The target is a DsrE family protein from Candidatus Lambdaproteobacteria, and the chain used here may be just one domain of it.

Target sequence: MKLGILVVNGDQKNHLEGLARAALERGWSVKVFLNDDGVRLLEDPLLPELAQAGAGISFCETSARSLKIALEKVPRSLKRGTQLQHAMLHQFSDQIVVL

The binder is an antibody Fv made of a heavy chain (HC) and a light chain (LC). Its residues carry these prefixes, while target residues carry none, and numbering runs sequentially along each chain, without an antibody scheme.

Starting binder: VH: EVQLLESGGGLVQPGGSLRLSCAASGFDFKDHAMSWVRQAPGKGLEWVSAILGRLRLSYYADSVKGRFTISRDNSKNTLYLQMNSLRAEDTAVYYCVKDLLIVGWYYDRYSPSWGRGTTVTVSS VL: QSVLTQPPSVSEAPGQRVTIACSGSSSDFGDYDVSWYQQLPGKAPTLLIYYNDERPSGVSDRFSGSKSGTSASLAISGLQSEDEADYYCAASDYSKLNYVFGGGTKVTVL

Folding the sequences together gives this model.
């Protein structure tokens, strides 16, 4: 199963953690897109773990710059995205959850 | 200061079992992935197993899958490695390692620290 | 399981430059971030390079890393006797959700 998770609220990290853990334990393909306030999670310890667990991580670069996220401290392998990456999440996913 | 103290090593016969522990301090244990890395006498480093801090997902090298189980108790800041069906090739110094898999994310927060190791000898 | 191949040893005179190659066996190696570790005799390893070419604070700029295609490289310039050690490349193999060390390279200062 292919699960897409759109995070627009940076306060939803516990829901992201629980949902992603359950999906990854089932062997599902997981992609996470961080947008708006959700990009604050780039600084949270959960994100490196999601990447290491094989989840596809991308984020809206415009949102991150607006919130002054230190992008030089984030792995270059993370996809910097736009509205196109958001649309591609829908194309990838069998199910999408918005947090 | 980060401190990692391994214990539980020893001499064991082939087919036997040991449980290693690693007491951790000086950092927020639940936010850091932890690994076991071993080094046989005169040989190179071999990654054995890792467990994520928040997600608690576990990973194993092919050489130990089905025989070793990594676990952690975040309330006690302790990492464990249960080693069953031990073989002579498991003879090594076993290191507890912080942040091996997740190095470089805000590197001032995530940087590898290694314990002194505990010695496991599997011999008849 | 993925294999990272390093030469078993390299040697050079003091003040010179040595390079240590690290070659991946998987076509996906190009997508992985490579780290380099120094292990002095009788000591635990320490990090020299992460993200292919980044140095942690406190690591001399005599150490540099690079990566191209299926190969990564560590360079040590201005070689000094205290650089005699074993050097390991390492990477997360995201396709198999595991971690791999190279076989190690012994650096000898002549």
């Amino acid at each position: 199963m292919k699960l897409g998770i759109l995070v627009v609220n940076g306060d939803q990290k516990n829901h992201l953690e629980g949902l992603a853990r359950a999906a990854l334990e089932r062997g599902w393909s997981v992609k996470v897109f961080l947008n708006d306030d959700g990009v604050r999670l780039l600084e949270d310890p959960l994100l490196p773990e999601l990447a290491q667990a094989g989840a596809g991580i991308s984020f809206c670069e415009t949102s991150a710059r607006s919130l002054k996220i230190a992008l030089e401290k984030v792995p270059r392998s993370l996809k910097r995205g736009t509205q196109l990456q958001h649309a591609m999440l829908h194309q990838f996913s069998d199910q999408i959850v918005v947090l | 200061e980060v401190q990692l103290l391994e214990s539980g090593g020893g001499l064991v016969q082939p087919g036997g079992s040991l449980r290693l522990s690693c007491a951790a301090s000086g950092f927020d244990f639940k936010d850091h992935a932890m690994s076991w890395v071993r080094q046989a006498p005169g040989k190179g480093l071999e990654w054995v197993s890792a467990i994520l801090g928040r997600l608690r997902l576990s990973y194993y090298a092919d050489s130990v899958k089905g025989r070793f189980t990594i676990s952690r108790d975040n309330s006690k800041n302790t990492l464990y490695l249960q080693m069953n069906s031990l073989r002579a090739e498991d003879t090594a110094v076993y290191y507890c390692v912080k942040d091996l898999l997740i190095v470089g994310w805000y590197y001032d927060r995530y940087s590898p620290s290694w314990g002194r190791g505990t010695t496991v000898t599997v011999s008849s | 399981q993925s294999v990272l191949t390093q030469p078993p040893s390299v040697s050079e005179a003091p003040g010179q430059r040595v390079t240590i190659a690290c070659s991946g066996s998987s076509s996906d190696f190009g997508d992985y971030d490579v780290s380099w570790y120094q292990q002095l005799p009788g000591k635990a390893p320490t990090l020299l390079i992460y993200y292919n070419d980044e140095r942690p604070s406190g690591v001399s700029d005599r150490f540099s890393g690079s990566k191209s295609g299926t190969s990564a490289s560590l360079a040590i310039s201005g070689l000094q006797s205290e650089d005699e050690a074993d050097y390991y490349c390492a990477a997360s193999d995201y396709s198999k959700l595991n971690y791999v060390f190279g076989g190690g390279t012994k650096v000898t200062v002549l």

The site is largely helical. It includes a face bearing K13, E17, R21, L24 and E25, a stretch from L42 to A53, and a mostly looped region from I69 to R76. At the start, CDR-H2 lies against the first two, CDR-H3 spans the last two, and CDR-L2 meets P75 and R76.

All structures and effects on binding here come from computer modelling, and none has been measured. Each step edits the template, meaning the best design so far, and is compared with it.

Does HC L52->G + HC L57->Y + LC L97->D give the binder better predicted affinity than the template has? No, far poorer. In the template, HC L52 rests against E49, HC L57 against L24 and E25, and LC L97 against A53. The variant cannot be placed reliably on the target, so there are no new contacts to read. Glycine removes a side chain, tyrosine adds bulk, and aspartate brings charge beside a nonpolar residue. Any of these could be responsible.

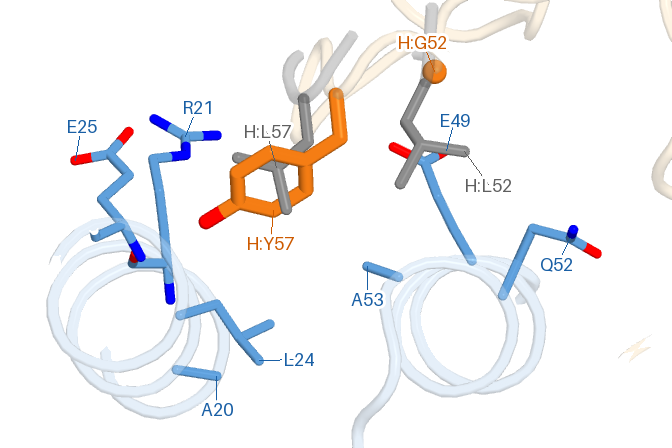
HC L57->Y and HC L52->G near R21, L24, E25 and E49, with old side chains in gray, new ones in orange and target residues in blue. These views use one predicted model apiece and draw its polar contacts as dashes; the discussion ignores those that don't recur across predictions.

Does HC A33->G + HC I102->T + HC Y106->P leave the target more firmly bound in the model? No, much less firmly. HC I102 lies against P48, E49 and Q52, whereas threonine only grazes Q52. HC Y106 covers E43, K73 and V74 and makes a main-chain hydrogen bond with K73. Proline, which has no amide hydrogen to donate, keeps the K73 contact without that bond. HC G33 brushes E49, and the binder settles into a different position. Thinner nonpolar coverage by CDR-H3 is a plausible cause, though the edits cannot be separated.

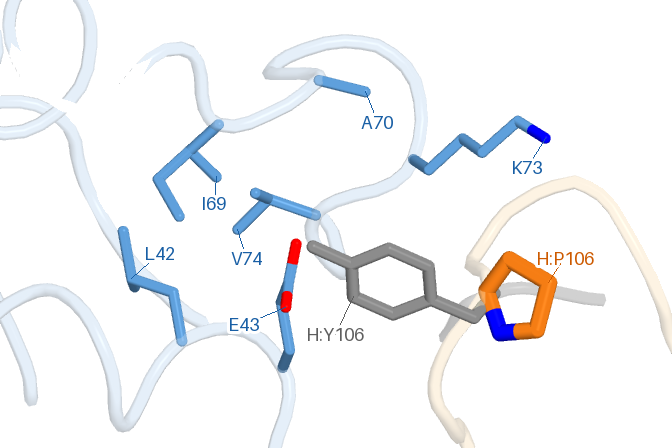
HC Y106->P with target residues L42, E43, I69, A70, K73 and V74.

Could HC I102->V + HC Y106->F cost the binder some of its grip? Yes, the predicted grip loosens. Valine is one carbon shorter than isoleucine, and it retains P48 but no longer reaches E49 or Q52. Phenylalanine preserves the tyrosine's contacts, including the main-chain bond, and adds L42. The visible loss is therefore at HC 102, although the missing hydroxyl at HC 106 may also matter.

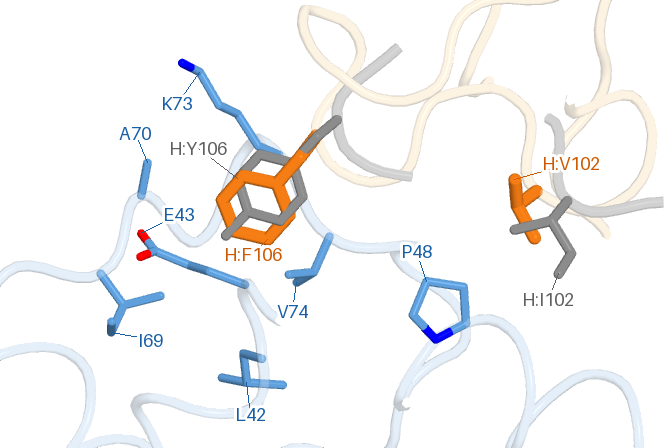
HC Y106->F and HC I102->V among L42, E43, P48, K73 and V74.

Is HC L52->Y + HC L101->N bad news for binding? Yes, predicted binding suffers badly. The two leucines lie against E49 and Q52 respectively, and without them the model finds no dependable arrangement of the complex. A tyrosine may crowd the helix, or a polar asparagine may cover Q52 poorly, but these remain guesses.

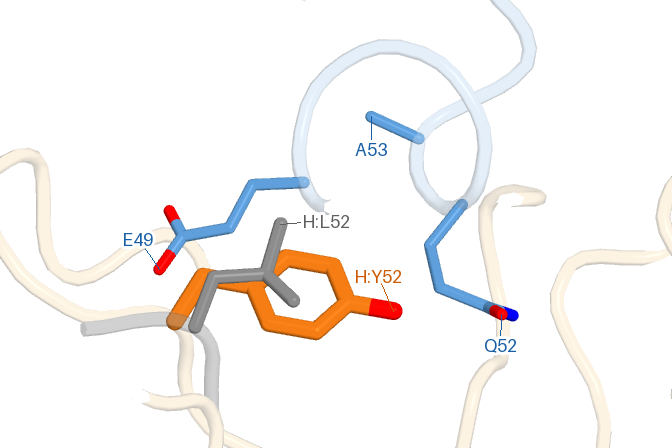
HC L52->Y beside E49, Q52 and A53, with the variant laid onto the earlier design's pose.

Is the HC L55->Y variant worth pursuing? No, it is predicted to bind far worse, and this time a single edit is responsible. HC L55 nestles among E17, R21, L46, E49 and L50, while its backbone hydrogen-bonds to R21 and E49. With tyrosine, no trustworthy placement emerges. The likely explanation is that this recess between helices fits a branched aliphatic side chain but cannot take a long, rigid ring without disturbing the backbone bonds.

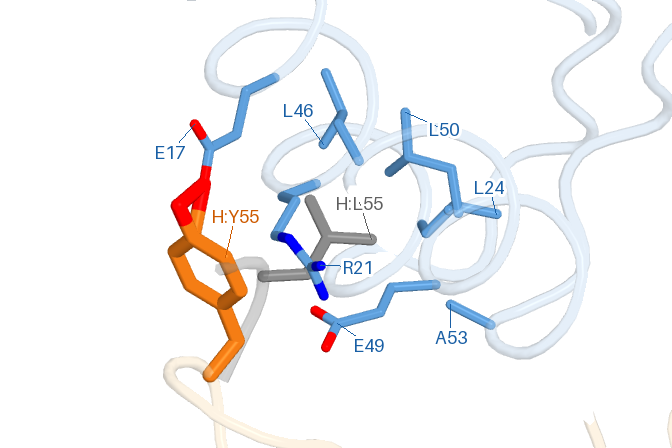
HC L55->Y surrounded by E17, R21, L24, L46, E49, L50 and A53.

Does HC L57->F + LC G30->E improve on the template's affinity? Yes, predicted affinity is better. Phenylalanine keeps the leucine's contacts with L24 and E25 and extends to R21 and A53. A flat ring suits such a surface, formed by nonpolar residues and the carbon stems of charged ones. LC 30 makes no lasting contact before or after, and the salt bridge from LC D53 to R76 drops out. The ring is the likelier source of the gain, though it is not tested alone. Both edits enter the template.

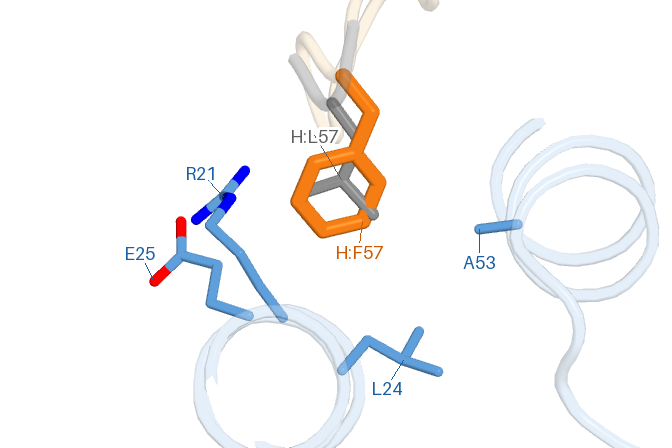
HC L57->F beside R21, L24, E25 and A53.

Would HC L52->A + HC Y106->F + LC Y51->S leave the target held more firmly? No, less firmly, by the prediction. Alanine still meets E49, and phenylalanine again keeps the tyrosine's contacts and adds L42. Serine at LC 51, however, loses the ring's contact with P75. New contacts from HC Y59 to Q52 and HC R109 to E43 do not make up the difference. The smaller side chains may leave gaps, but HC Y106->F has now appeared in two setbacks and cannot be cleared.

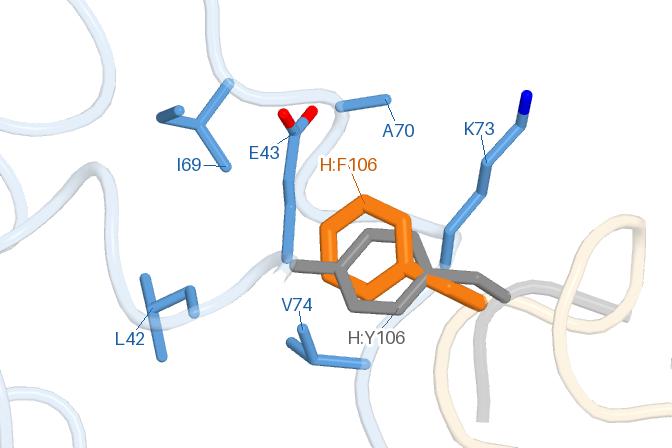
HC Y106->F with L42, E43, I69, A70, K73 and V74.

Could HC A33->S + HC R54->W + LC Y32->L weaken the binder's grip? No, the modelled grip tightens. In the template, HC R54 forms a salt bridge with E17 but also sits close to the positive K13. Tryptophan gives up the bridge, removes that repulsion and lies against K13, P45 and E49, with the backbone bonds to R21 and E49 intact. A broad neutral ring probably suits this patch of mixed charge better. The other two positions make no persistent contact, though they could act indirectly. All three edits are carried forward.

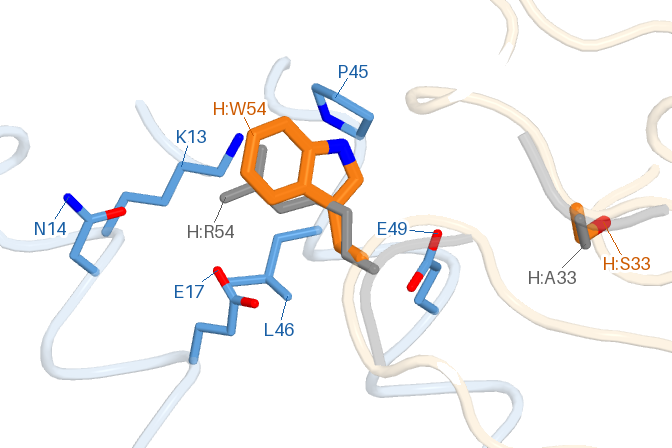
HC R54->W and HC A33->S with K13, N14, E17, P45, L46 and E49.

Does LC D33->N + LC D53->N spell trouble for binding? No, the predicted effect is about neutral. LC 33 just brushes S77 with either side chain. LC D53 pairs with R76 again in the current template, and asparagine reduces that salt bridge to a glancing touch. A bridge that comes and goes between models probably contributes little, especially with LC E54 also available to R76. The template stays as it is.

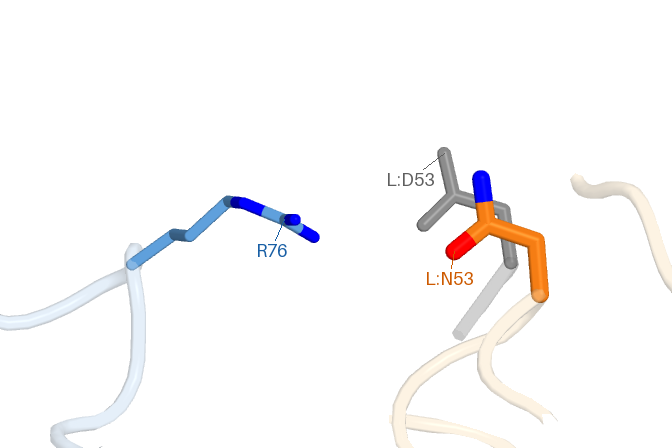
LC D53->N beside R76.

Is HC W105->R worth taking further? No, it binds worse in the model. The tryptophan lies on a nonpolar patch formed by L47, P48, P75 and L78. Arginine leaves that patch to rest against K73 and hydrogen-bond to the backbone of E72. The light chain gains contacts with R76 and S77, but HC D31 loses P45, and the hydrogen bonds from HC Y106 to K73 and HC R109 to E43 disappear. A charged side chain seems poorly suited to this spot, and the new polar contacts do not compensate.

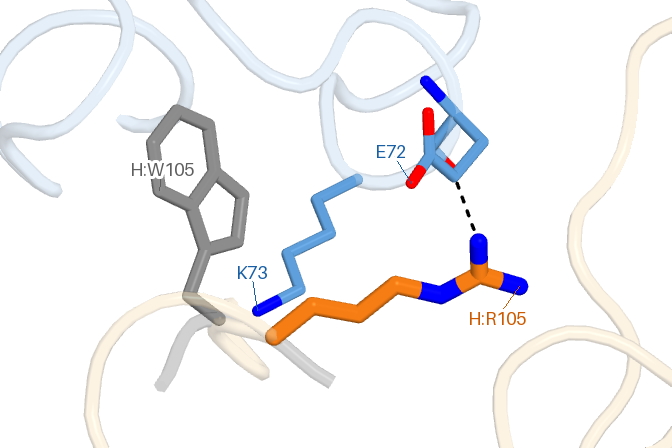
HC W105->R near E72 and K73, with the old binder laid onto the new pose.

Does HC F57->L + HC Y110->G + LC E54->K give better affinity than the template? No, the predicted affinity is far poorer. Leucine at HC 57 now only skims E25 and A53, and glycine removes the ring that rested on P45. Lysine replaces a salt bridge to R76 with a neighbouring positive charge, and HC R109 loses its bond to the E43 backbone. Each edit has a plausible cost, so none can take the blame alone.

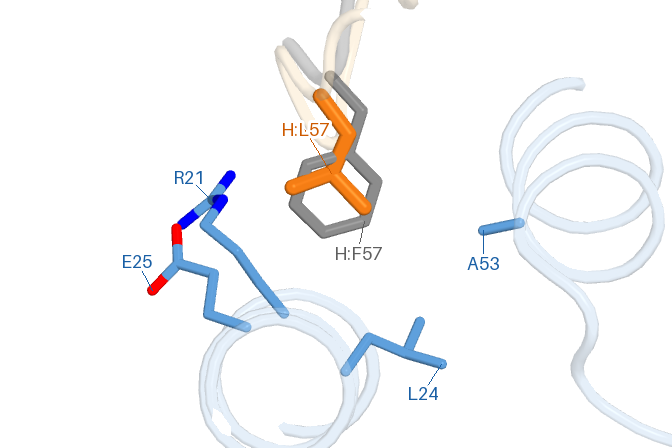
HC F57->L beside R21, L24, E25 and A53.

Might LC K96->S leave the target more firmly bound? No, it is expected to be held about as firmly. Neither lysine nor serine makes a lasting contact from this CDR-L3 position, which fits the lack of effect. The edit is not kept.

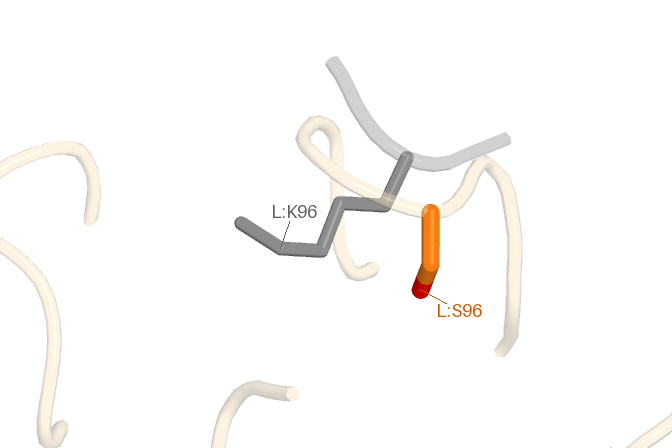
LC K96->S, with no target residue close enough to be drawn.

Could HC F57->T + HC Y59->R + HC Y110->W take away some of the grip? Yes, the computed grip loosens sharply. Threonine gives up R21, L24 and E25 and scarcely reaches A53. Arginine loses the tyrosine's light touch on Q52 and A53, and nearby HC L55 parts from L46. Tryptophan at HC 110 adds P48 to its P45 contact, and small gains appear at A53 and L42. These apparently cannot offset a weakened CDR-H2, although the larger ring could carry a cost of its own.

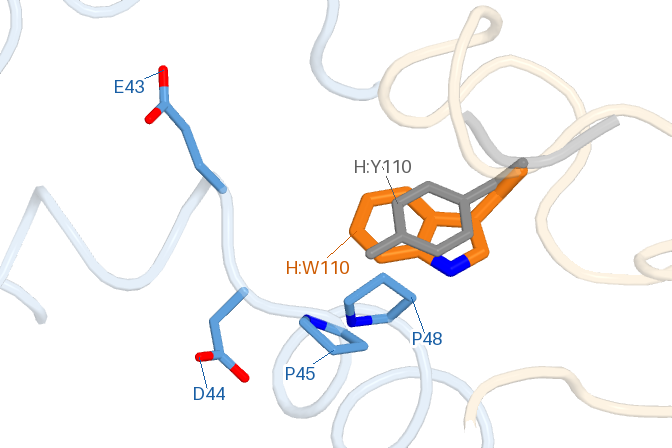
HC Y110->W with E43, D44, P45 and P48.

Is HC W105->F bad news for binding? No, it is good news, as predicted binding rises. Phenylalanine leaves L47, P48, P75 and L78 and settles against P45. Next door, HC Y106 trades its main-chain bond with K73 for contacts with I69 and A70 and a hydrogen bond to the A70 backbone, while HC R109 loses its bond to E43. Arginine also left the tryptophan's patch, so that departure alone cannot decide the outcome. The smaller nonpolar ring probably lets the loop seat its tyrosine better. This edit joins the template.

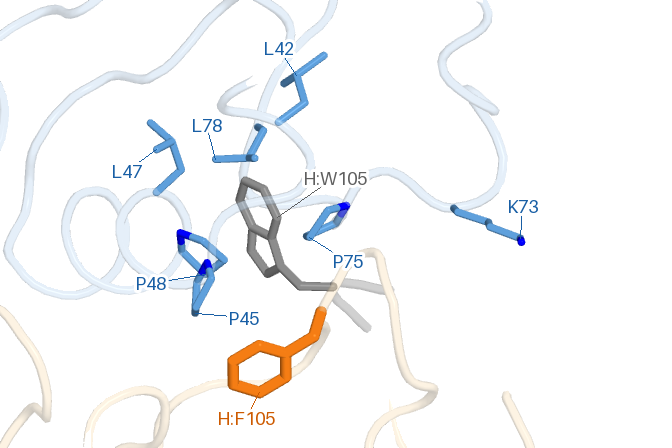
HC W105->F among L42, P45, L47, P48, K73, P75 and L78.

Is the HC L52->K + HC G104->S + LC Y51->F variant worth pursuing? No, its predicted binding is far worse. Lysine stays against E49 and adds a hydrogen bond to Q52, while serine loses the glycine's faint contact with P48 and P75. LC Y51, which in this template lies against R76 and hydrogen-bonds with it, gives way to a phenylalanine that merely grazes K73. The binder moves, bringing HC F105 onto L42, E43 and I69, but HC D31 loses P45, HC I102 loses P48, and HC L55 loses its backbone bond to E49. These lost anchors probably outweigh the gains, whichever edit causes the movement.

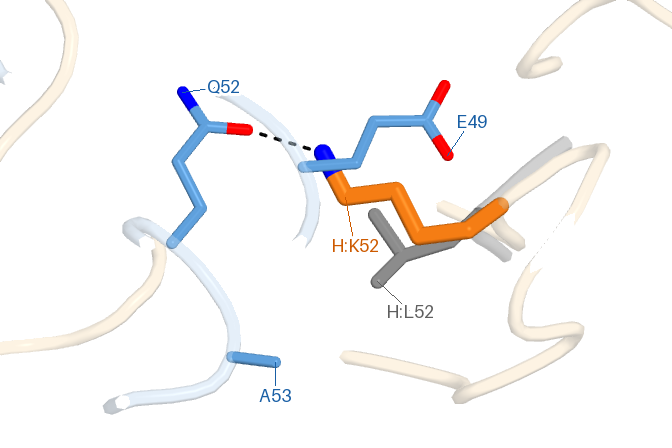
HC L52->K beside E49, Q52 and A53.

The best design overall is thus the template carrying HC A33->S + HC R54->W + HC L57->F + HC W105->F + LC G30->E + LC Y32->L. It is predicted to bind far better than the starting antibody, and its interface is modelled with confidence.

Final binder: VH: EVQLLESGGGLVQPGGSLRLSCAASGFDFKDHSMSWVRQAPGKGLEWVSAILGWLRFSYYADSVKGRFTISRDNSKNTLYLQMNSLRAEDTAVYYCVKDLLIVGFYYDRYSPSWGRGTTVTVSS VL: QSVLTQPPSVSEAPGQRVTIACSGSSSDFEDLDVSWYQQLPGKAPTLLIYYNDERPSGVSDRFSGSKSGTSASLAISGLQSEDEADYYCAASDYSKLNYVFGGGTKVTVL

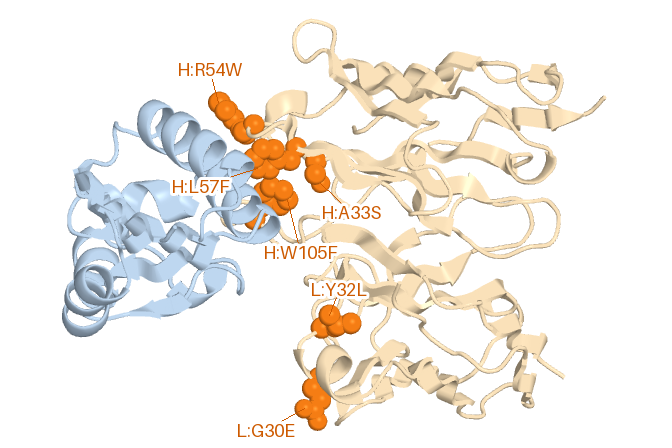
The whole final complex, with the target in pale blue, the binder in pale orange and side chains that differ from the start as orange spheres.

For this target, the predictions favor a CDR-H2 whose backbone at HC 53 to 55 hydrogen-bonds to R21 and E49. Around that anchor they favor leucine at HC 55 against L46 and L50, a neutral aromatic at HC 54 beside K13, and phenylalanine at HC 57 across R21, L24, E25 and A53. Leucine is the safest choice at HC 52, although its replacements are only tested alongside other edits.

In CDR-H3, they favor aliphatic side chains at HC 101 and 102 along P48, E49 and Q52, phenylalanine at HC 105 against P45, and tyrosine at HC 106 reaching I69 through V74. On the light chain, tyrosine at LC 51 and an acid at LC 54 complement R76, while the charges at LC 33, 53 and 96 appear dispensable.

The clearest things to avoid are tyrosine at HC 55 and arginine at HC 105. With less certainty, the predictions also disfavor shrinking HC 57 or HC 102, putting proline at HC 106, and facing K13 or R76 with another positive charge.